User: The target is the NodB homology domain of the bifunctional xylanase/xylan deacetylase from Cellvibrio japonicus.

Target sequence: GYVGITFDDGPNSNTATLVNLLRQNNLTPVTWFNQGNNVASNAHLMSQQLSVGEVHNHSYTHPHMTSWTYQQVYDELNRTNQAIQNAGAPKPTLFRPPYGELNSTIQQAAQALGLRVVTWDVDSQDWNGASAAAIANAANQLQNGQVILMHDGSYTNTNSAIAQIATNLRAKGLCPG

Starting minibinder: QRRRRPLDSEQLNAVFRFINRQQLEEGEPFDPDGPDFDALREEFPGVSDEELRDAYELMRRHH

This is the structural model for those sequences.
């Protein structure tokens, strides 16, 4: 079976280390949901992210958008797509909303930009201090076609969990993809 | 009757999947104070209202 291995909020100073761990453990391909401002500041990391997966949209500034107008949402998502493409990646086709927040305005803006909204089936809780063991145990909940939410940042426990995640998925016959 | 146990990781993620699916299908924010919550309660009858609300609030934080 296949599962989605995904990381929000990159790229940043953690990204190169995480890329190396993913490659070393054959936990590829993954999906990166990058923030546009981080892409703009770290464009040199794009080739590394692309070496292990695909880069997609996680807004420009990670805002709460449920009260925004259509044009405000559209501009936020479009400038993120532009930052990603300017850094050398293909046009994104996926969008993960900040905080998982969604309404009809957000869906319509994403659709207008050719973006399919992606949420998650399993929250690793890495952002909330989960241990490496807890993160790997969360990944064990994945079933074929499901997606786990993790983050690329100052979450050293996420990096520490990669090898165990890869080992456990192989034992279950589940592949990234 | 014993006090119910806190949601484990599998239960918590099942609640998240339900909320995510409902928001995607309806194209509207999940409303914890309306009929959406009744649907959630029906799906997880062994889970208290307090635990379901806590799961919703956790879902809204720091992603």
């Amino acid at each position: 079976g296949y599962v989605g291995i995904t990381f929000d909020d990159g790229p940043n100073s953690n990204t190169a280390t995480l890329v190396n761990l993913l490659r070393q453990n054959n936990l590829t391909p993954v999906t990166w949901f990058n923030q546009g401002n981080n892409v703009a500041s770290n464009a040199h990391l794009m080739s590394q992210q692309l070496s292990v997966g695909e880069v997609h949209n996680h807004s420009y500034t990670h805002p709460h958008m449920t009260s925004w107008t259509y044009q405000q949402v559209y501009d936020e998502l479009n400038r993120t797509n532009q930052a990603i493409q300017n850094a050398g990646a293909p046009k994104p086709t996926l969008f993960r909303p900040p905080y998982g927040e969604l309404n009809s305005t957000i869906q319509q803006a994403a659709q207008a930009l050719g973006l399919r909204v992606v949420t998650w089936d399993v929250d690793s809780q890495d952002w909330n201090g989960a241990s490496a063991a807890a993160i790997a145990n969360a990944a064990n909940q994945l079933q074929n076609g499901q997606v786990i939410l993790m983050h690329d940042g100052s979450y050293t426990n996420t990096n520490s969990a990669i090898a165990q995640i890869a080992t456990n998925l192989r034992a279950k016959g589940l592949c990234p993809g | 009757q014993r006090r119910r146990r806190p949601l484990d990781s599998e239960q918590l993620n099942a609640v998240f999947r339900f909320i995510n699916r409902q928001q995607l299908e309806e194209g509207e924010p999940f409303d914890p104070d309306g009929p959406d919550f009744d649907a959630l309660r029906e799906e997880f009858p062994g889970v208290s209202d307090e635990e379901l609300r806590d799961a919703y609030e956790l879902m809204r934080r720091h992603h």

Reply: All structures and binding outcomes here are computed predictions, not laboratory measurements.

User: What does M59W+H62W do to the binder?

Reply: Binder M59 starts against target W120, and binder H62 against target W127. The mutant ranks worse. W59 lies against target G100 and E101 instead, W62 stays on W127, and binder S9 and N13 lose their hydrogen bonds to target Q141. The added bulk may displace the first helix.

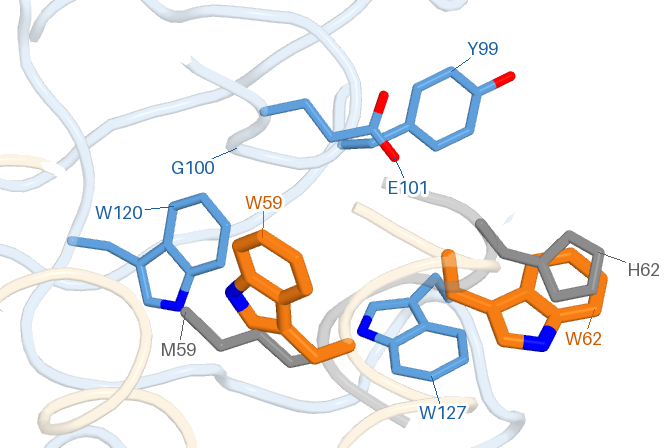
M59W+H62W near target E101, W120 and W127, with old side chains gray, new ones orange and target residues blue. In every panel, a dashed line is a polar contact in that particular model; a bond that most other predictions lack is treated as absent in the text.

User: And Q23F+M59W+R60H?

Reply: Binder Q23 grazes target G100, L102 and Q107, M59 meets target W120, and R60 forms a salt bridge with target E101. Predicted affinity falls sharply. No reliable binding arrangement emerges, so contacts cannot explain why.

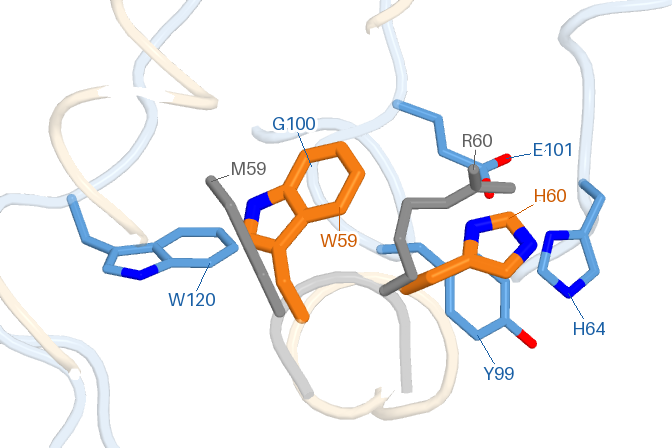
M59W and R60H near target Y99, E101 and W120.

User: What about R60S+H63R?

Reply: Binder R60 pairs with target E101. The terminal H63 nestles among target Y99, W120, W127 and L149, hydrogen-bonding to target H62, Y99 and D123. Predicted binding is stronger, making this the parent. S60 only brushes E101, while R63 meets target H62 and H151 and forms a salt bridge with target D9. That pairing may offset the lost one, though neither substitution is isolated.

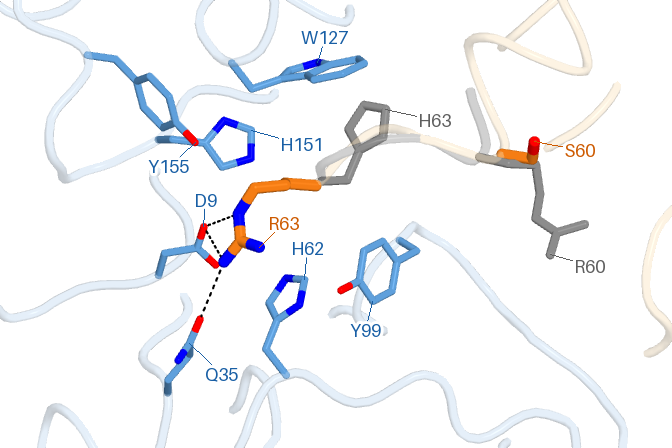
R60S+H63R with target D9, H62 and H151.

User: How does N13K+L58Y+H62Y compare with that parent?

Reply: Binder N13 touches target V122 and hydrogen-bonds to target Q141 and the D123 backbone. Binder L58 and H62 share target W127, the histidine also reaching Y99 and W120. This ranks far worse, and its placement is uncertain. Lysine may be unable to reproduce asparagine's short hydrogen-bonding bridge.

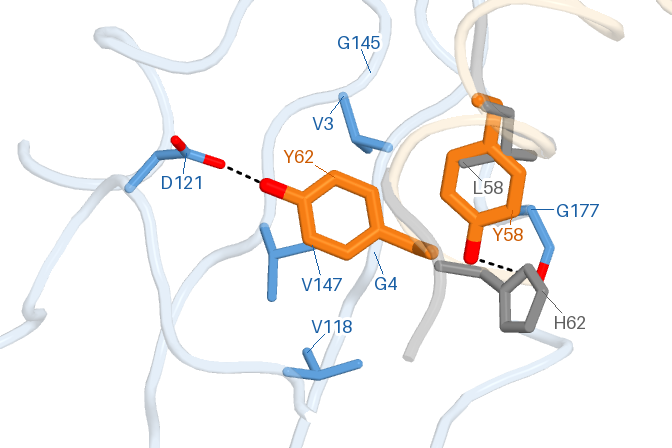
L58Y and H62Y, with the parent overlaid on the mutant's pose, near target V118, D121 and V147.

User: What happens with P29G+M59A+S60H?

Reply: In the binder's loop, P29 rests on target N103; in its third helix, M59 skims target Y99 and W120, and S60 target E101. Predicted affinity decreases greatly. G29 gains a backbone hydrogen bond with target L102 and H60 meets E101, but binder H62 leaves Y99 and W120. Glycine's flexibility could add to that cost.

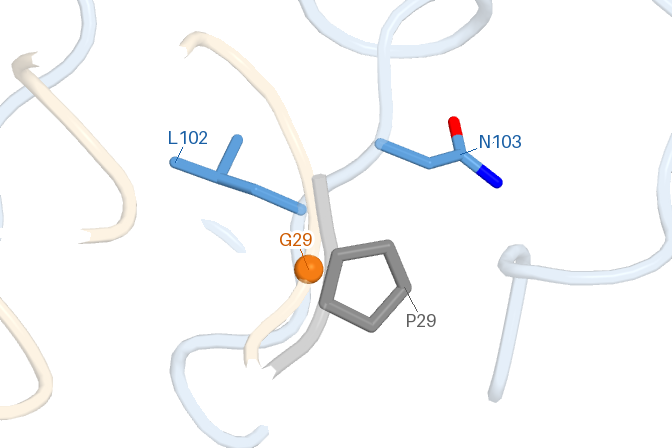
P29G beside target L102 and N103.

User: And E10S+H62R?

Reply: Binder E10 leans on target Q141, and binder H62 on target Y99, W120 and W127. Predicted binding is weaker. R62 keeps those aromatic neighbors and adds hydrogen bonds to the target backbone at Y99 and G100, but S10 scarcely reaches Q141. Perhaps the shorter side chain loses more than arginine adds.

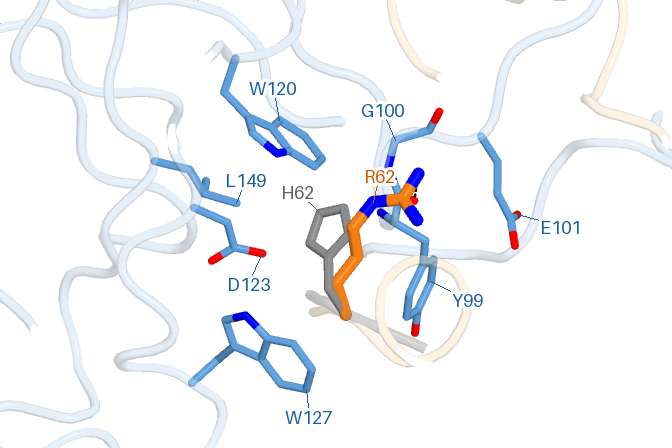
H62R among target Y99, G100, W120 and W127.

User: How does G27T+M59L+H62W fare?

Reply: Binder G27 shares a backbone hydrogen bond with target S104, while binder M59 skirts the target's aromatic patch and binder H62 sits on it. Predicted affinity falls steeply. T27 adds target Q107, L59 remains peripheral, and W62 trades target W120 for target H62. Tryptophan may fit poorly here, as both mutants carrying it lose ground.

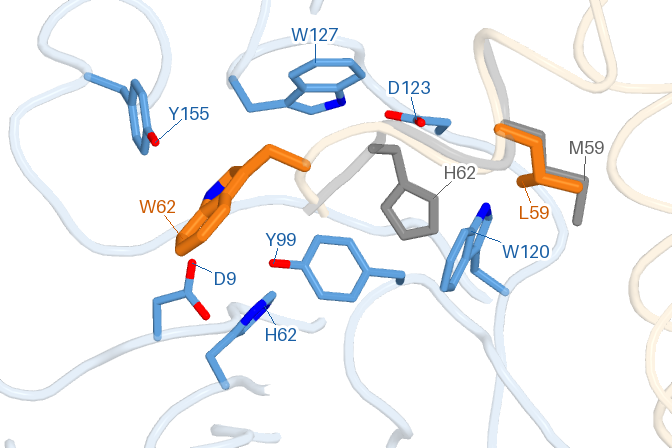
M59L and H62W near target H62, Y99, W120 and W127.

User: What of S9N+P29L+H62L?

Reply: Binder S9 hydrogen-bonds to target Q141, P29 touches target N103, and binder H62 lies on the aromatic patch. The mutant ranks far worse. Without a dependable model of the complex, the cause stays open.

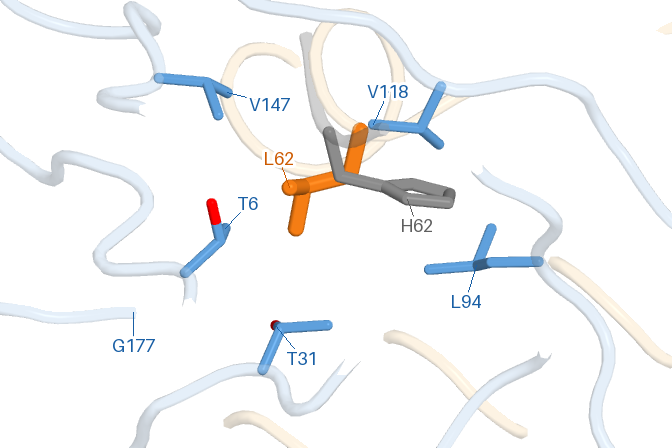
H62L, with the parent superimposed on the mutant's pose, near target L94, V118 and V147.

User: And G27V+P29L+R61E?

Reply: Binder G27 bonds to the target's S104 backbone, P29 meets target N103, and R61 grazes target Y99 and W127. Predicted affinity rises, and this becomes the parent. V27 keeps the bond and settles against target S104 and Q107. L29 contacts target T66 and E101 and makes a backbone hydrogen bond with L102, while E61 reaches target W127. Binder Q23 also bonds to the target's G100 backbone. A snugger loop plausibly helps, though the substitutions' effects cannot be separated.

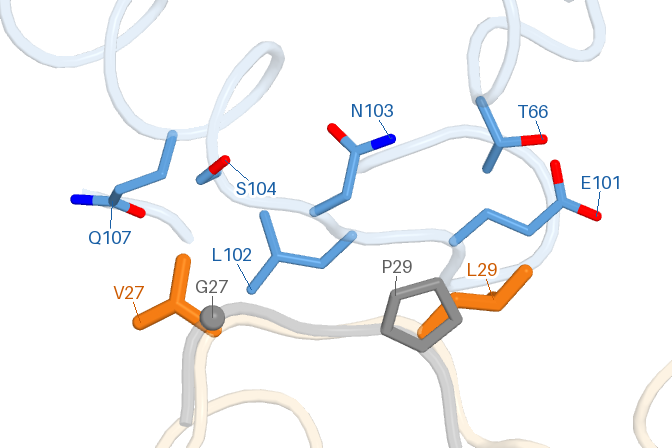
G27V and P29L with target T66, E101, L102, S104 and Q107.

User: What does E10S+N20D+H62R do?

Reply: Binder E10 touches target Q141, N20 contacts target T119 and bonds to the W120 backbone, and binder H62 covers the aromatic patch. Predicted binding is much weaker, with no trustworthy pose. Aspartate lacks asparagine's hydrogen-bond donor, which might matter at position 20.

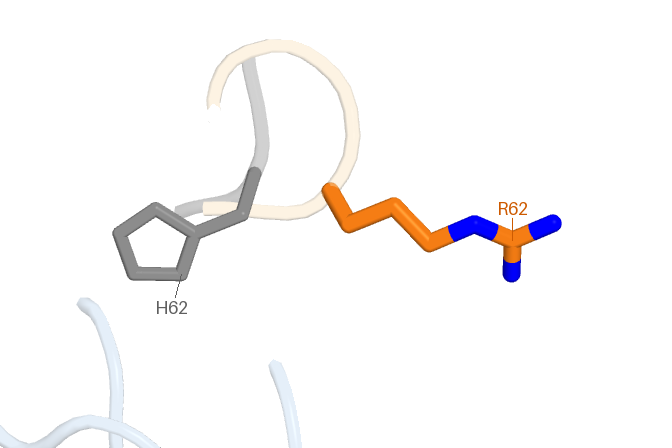
H62R, with the parent overlaid on the mutant's pose and no target residue close enough to draw.

User: How about S9F+E10Q+R63W?

Reply: Binder S9 and E10 both engage target Q141, while R63 now only skims the pocket around target D9 and H151. Predicted affinity decreases markedly. F9 spreads over target S124, Q125, A134 and A138, Q10 bonds to Q141, and W63 joins the aromatic patch. However, binder N13 loses target V122 and Q141, suggesting that the first helix shifts.

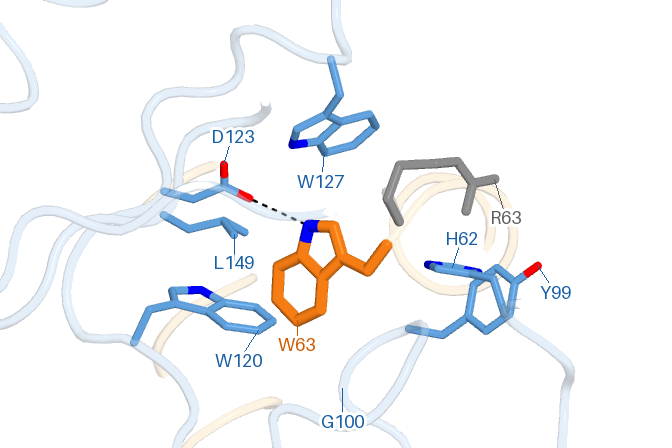
R63W among target Y99, W120, D123 and W127.

User: And L24T+V27S+L29I?

Reply: Binder L24 rests on target V117, V27 on target S104 and Q107, and L29 on target T66 and E101. This ranks far worse and cannot be placed reliably. Smaller polar side chains at 24 and 27 may give up useful nonpolar contact.

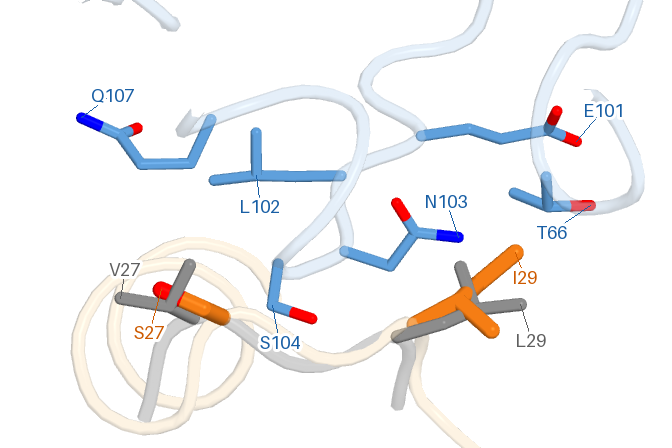
V27S and L29I near target T66, E101, S104 and Q107.

User: What comes of Q22L+S60R+R63H?

Reply: Binder Q22 has no lasting target contact, S60 brushes target Y99, and R63 remains loosely engaged near target D9. Predicted affinity increases, so all three carry forward. H63 again meets target W120, W127 and L149 and bonds to target D123 and H62, while binder M59 regains W120. L22 has no steady partner, and R60 makes only glancing contacts. Positions 60 and 63 are back to their starting residues, whose replacement helped earlier, so their value may depend on the surrounding design, or L22 may help indirectly.

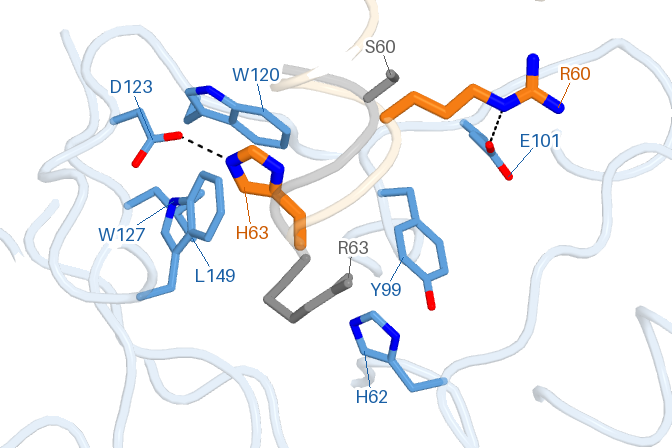
S60R and R63H with target E101, W120, D123 and W127.

User: Where does V27G+L29E+M59Q land?

Reply: Binder V27 touches target S104 and Q107, L29 target T66 and E101, and M59 target W120. Predicted binding is weaker. G27 retains only the backbone bond, Q59 hardly reaches W120, and E29 sits close to target E101, where like charges probably repel.

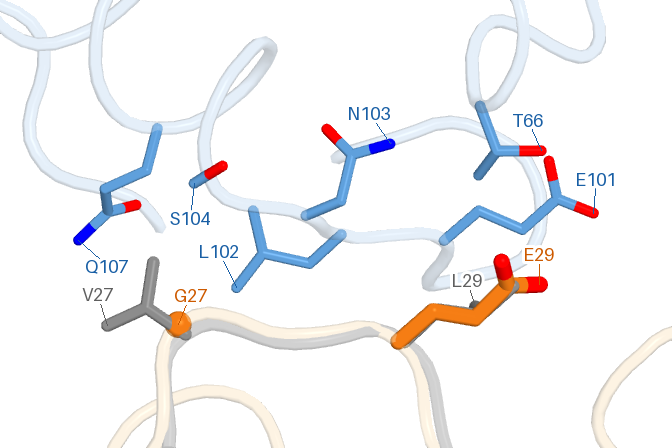
V27G and L29E beside target T66, E101 and S104.

User: And R5Y+N20M+H63Y?

Reply: Binder R5 has no regular partner, N20 bonds to the target's W120 backbone, and H63 to target D123 and H62. There is a large fall in predicted affinity. Y5 gains target N128 and Y63 preserves histidine's contacts, but M20 loses the backbone bond. Binder S9 and R17 also lose hydrogen bonds, so the first helix may be unseated.

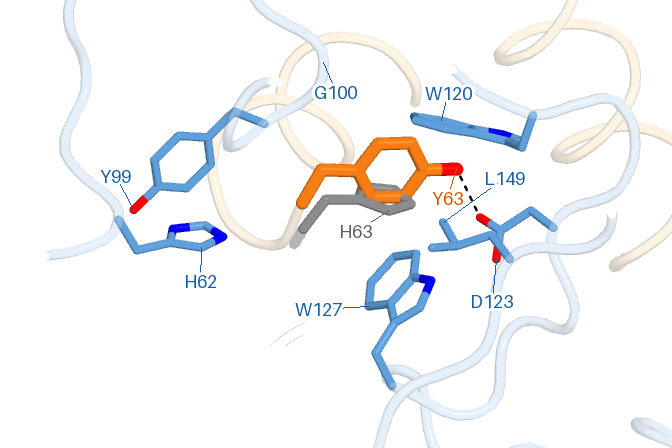
H63Y among target Y99, W120, D123 and W127.

User: What about V27G+E28R?

Reply: Binder V27 lies against target S104 and Q107, while E28 grazes target L102 and N103. The mutant ranks worse. G27 keeps just its backbone bond, R28 stays marginal, and binder L29 slips from target T66 and E101 onto L102. Both mutants restoring glycine lose ground, suggesting that a side chain at 27 steadies the loop.

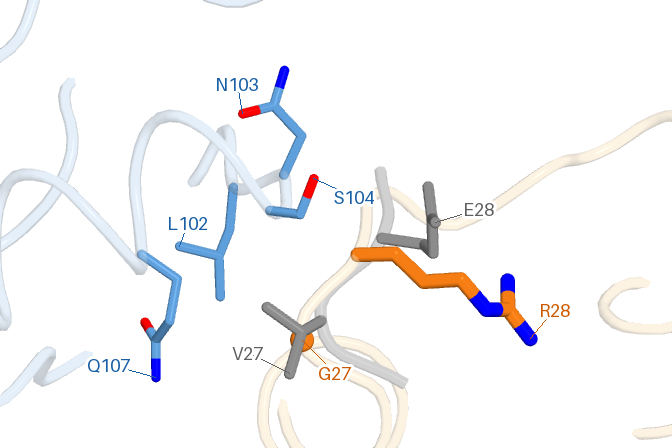
V27G+E28R near target L102, N103, S104 and Q107.

User: How does E10Y+L58I+M59Y do?

Reply: Binder E10, L58 and M59 touch target Q141, W127 and W120, respectively. Predicted binding is far weaker. Each replacement keeps its partner, so local contacts don't explain it. Farther away, binder V27 loses its bond to target S104 and L29 leaves target T66, possibly reflecting a tilted binder.

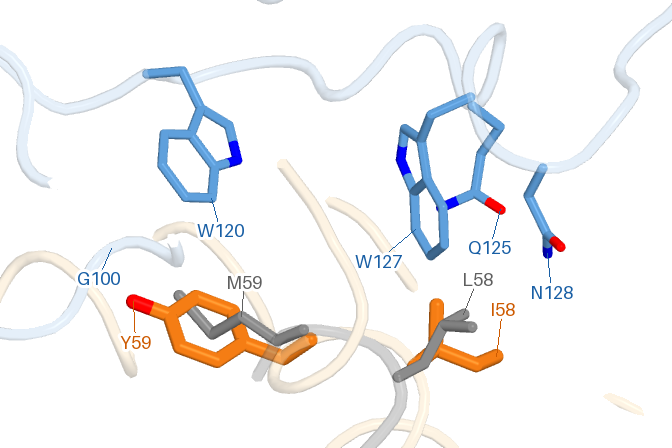
L58I and M59Y against target W120 and W127.

User: And V27L+V47A?

Reply: Binder V27 contacts target S104 and Q107, whereas V47 has no consistent target contact. Predicted affinity is essentially unchanged, and the parent stays. L27 keeps valine's contacts and A47 gains none, so position 27 appears to tolerate a larger aliphatic group.

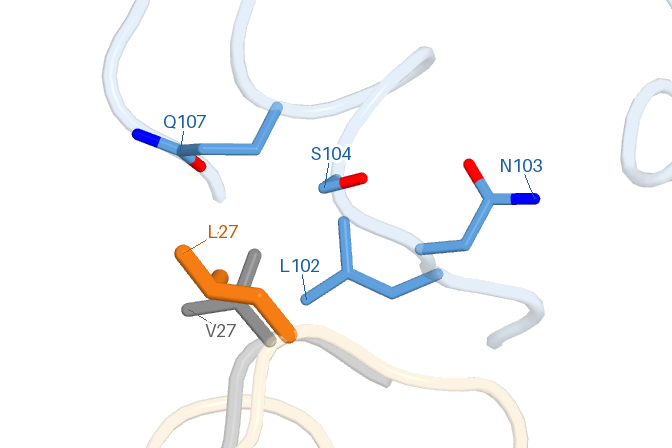
V27L beside target S104 and Q107.

User: Which design is best overall?

Reply: The one carrying Q22L+G27V+P29L+R61E ranks far better than the start, with a confidently modelled interface.

Its sequence: QRRRRPLDSEQLNAVFRFINRLQLEEVELFDPDGPDFDALREEFPGVSDEELRDAYELMREHH

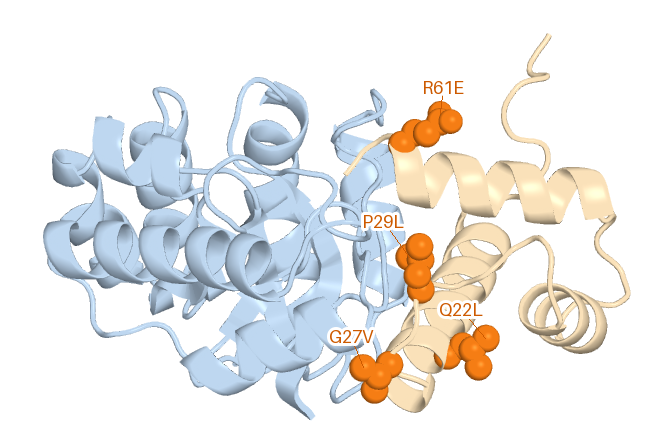
The whole complex, with the target pale blue, the binder pale orange and side chains differing from the start as orange spheres.

User: What does this target want from a binder?

Reply: The predictions favor three contact regions, though grouped substitutions leave individual preferences tentative. On the binder's first helix, polar S9, N13, R17 and N20 hydrogen-bond to target Q141 and the backbone at W120, D121 and D123, supported by binder E10, F16, Q23 and L24.

In the following loop, they favor valine or leucine at 27 against target S104 and Q107, and leucine at 29 against target T66 and E101, both with backbone hydrogen bonds. At the binder's end, nonpolar L58 and M59 and histidines at 62 and 63 cover target W120 and W127, with H63 also bonding to target D123.

They disfavor mutants that put glycine at 27 or 29, bring a negative charge beside target E101, replace binder N13 or N20, or add larger aromatics at 59, 62 or 63. Extra contacts seem not to pay when the first helix loses its hydrogen bonds.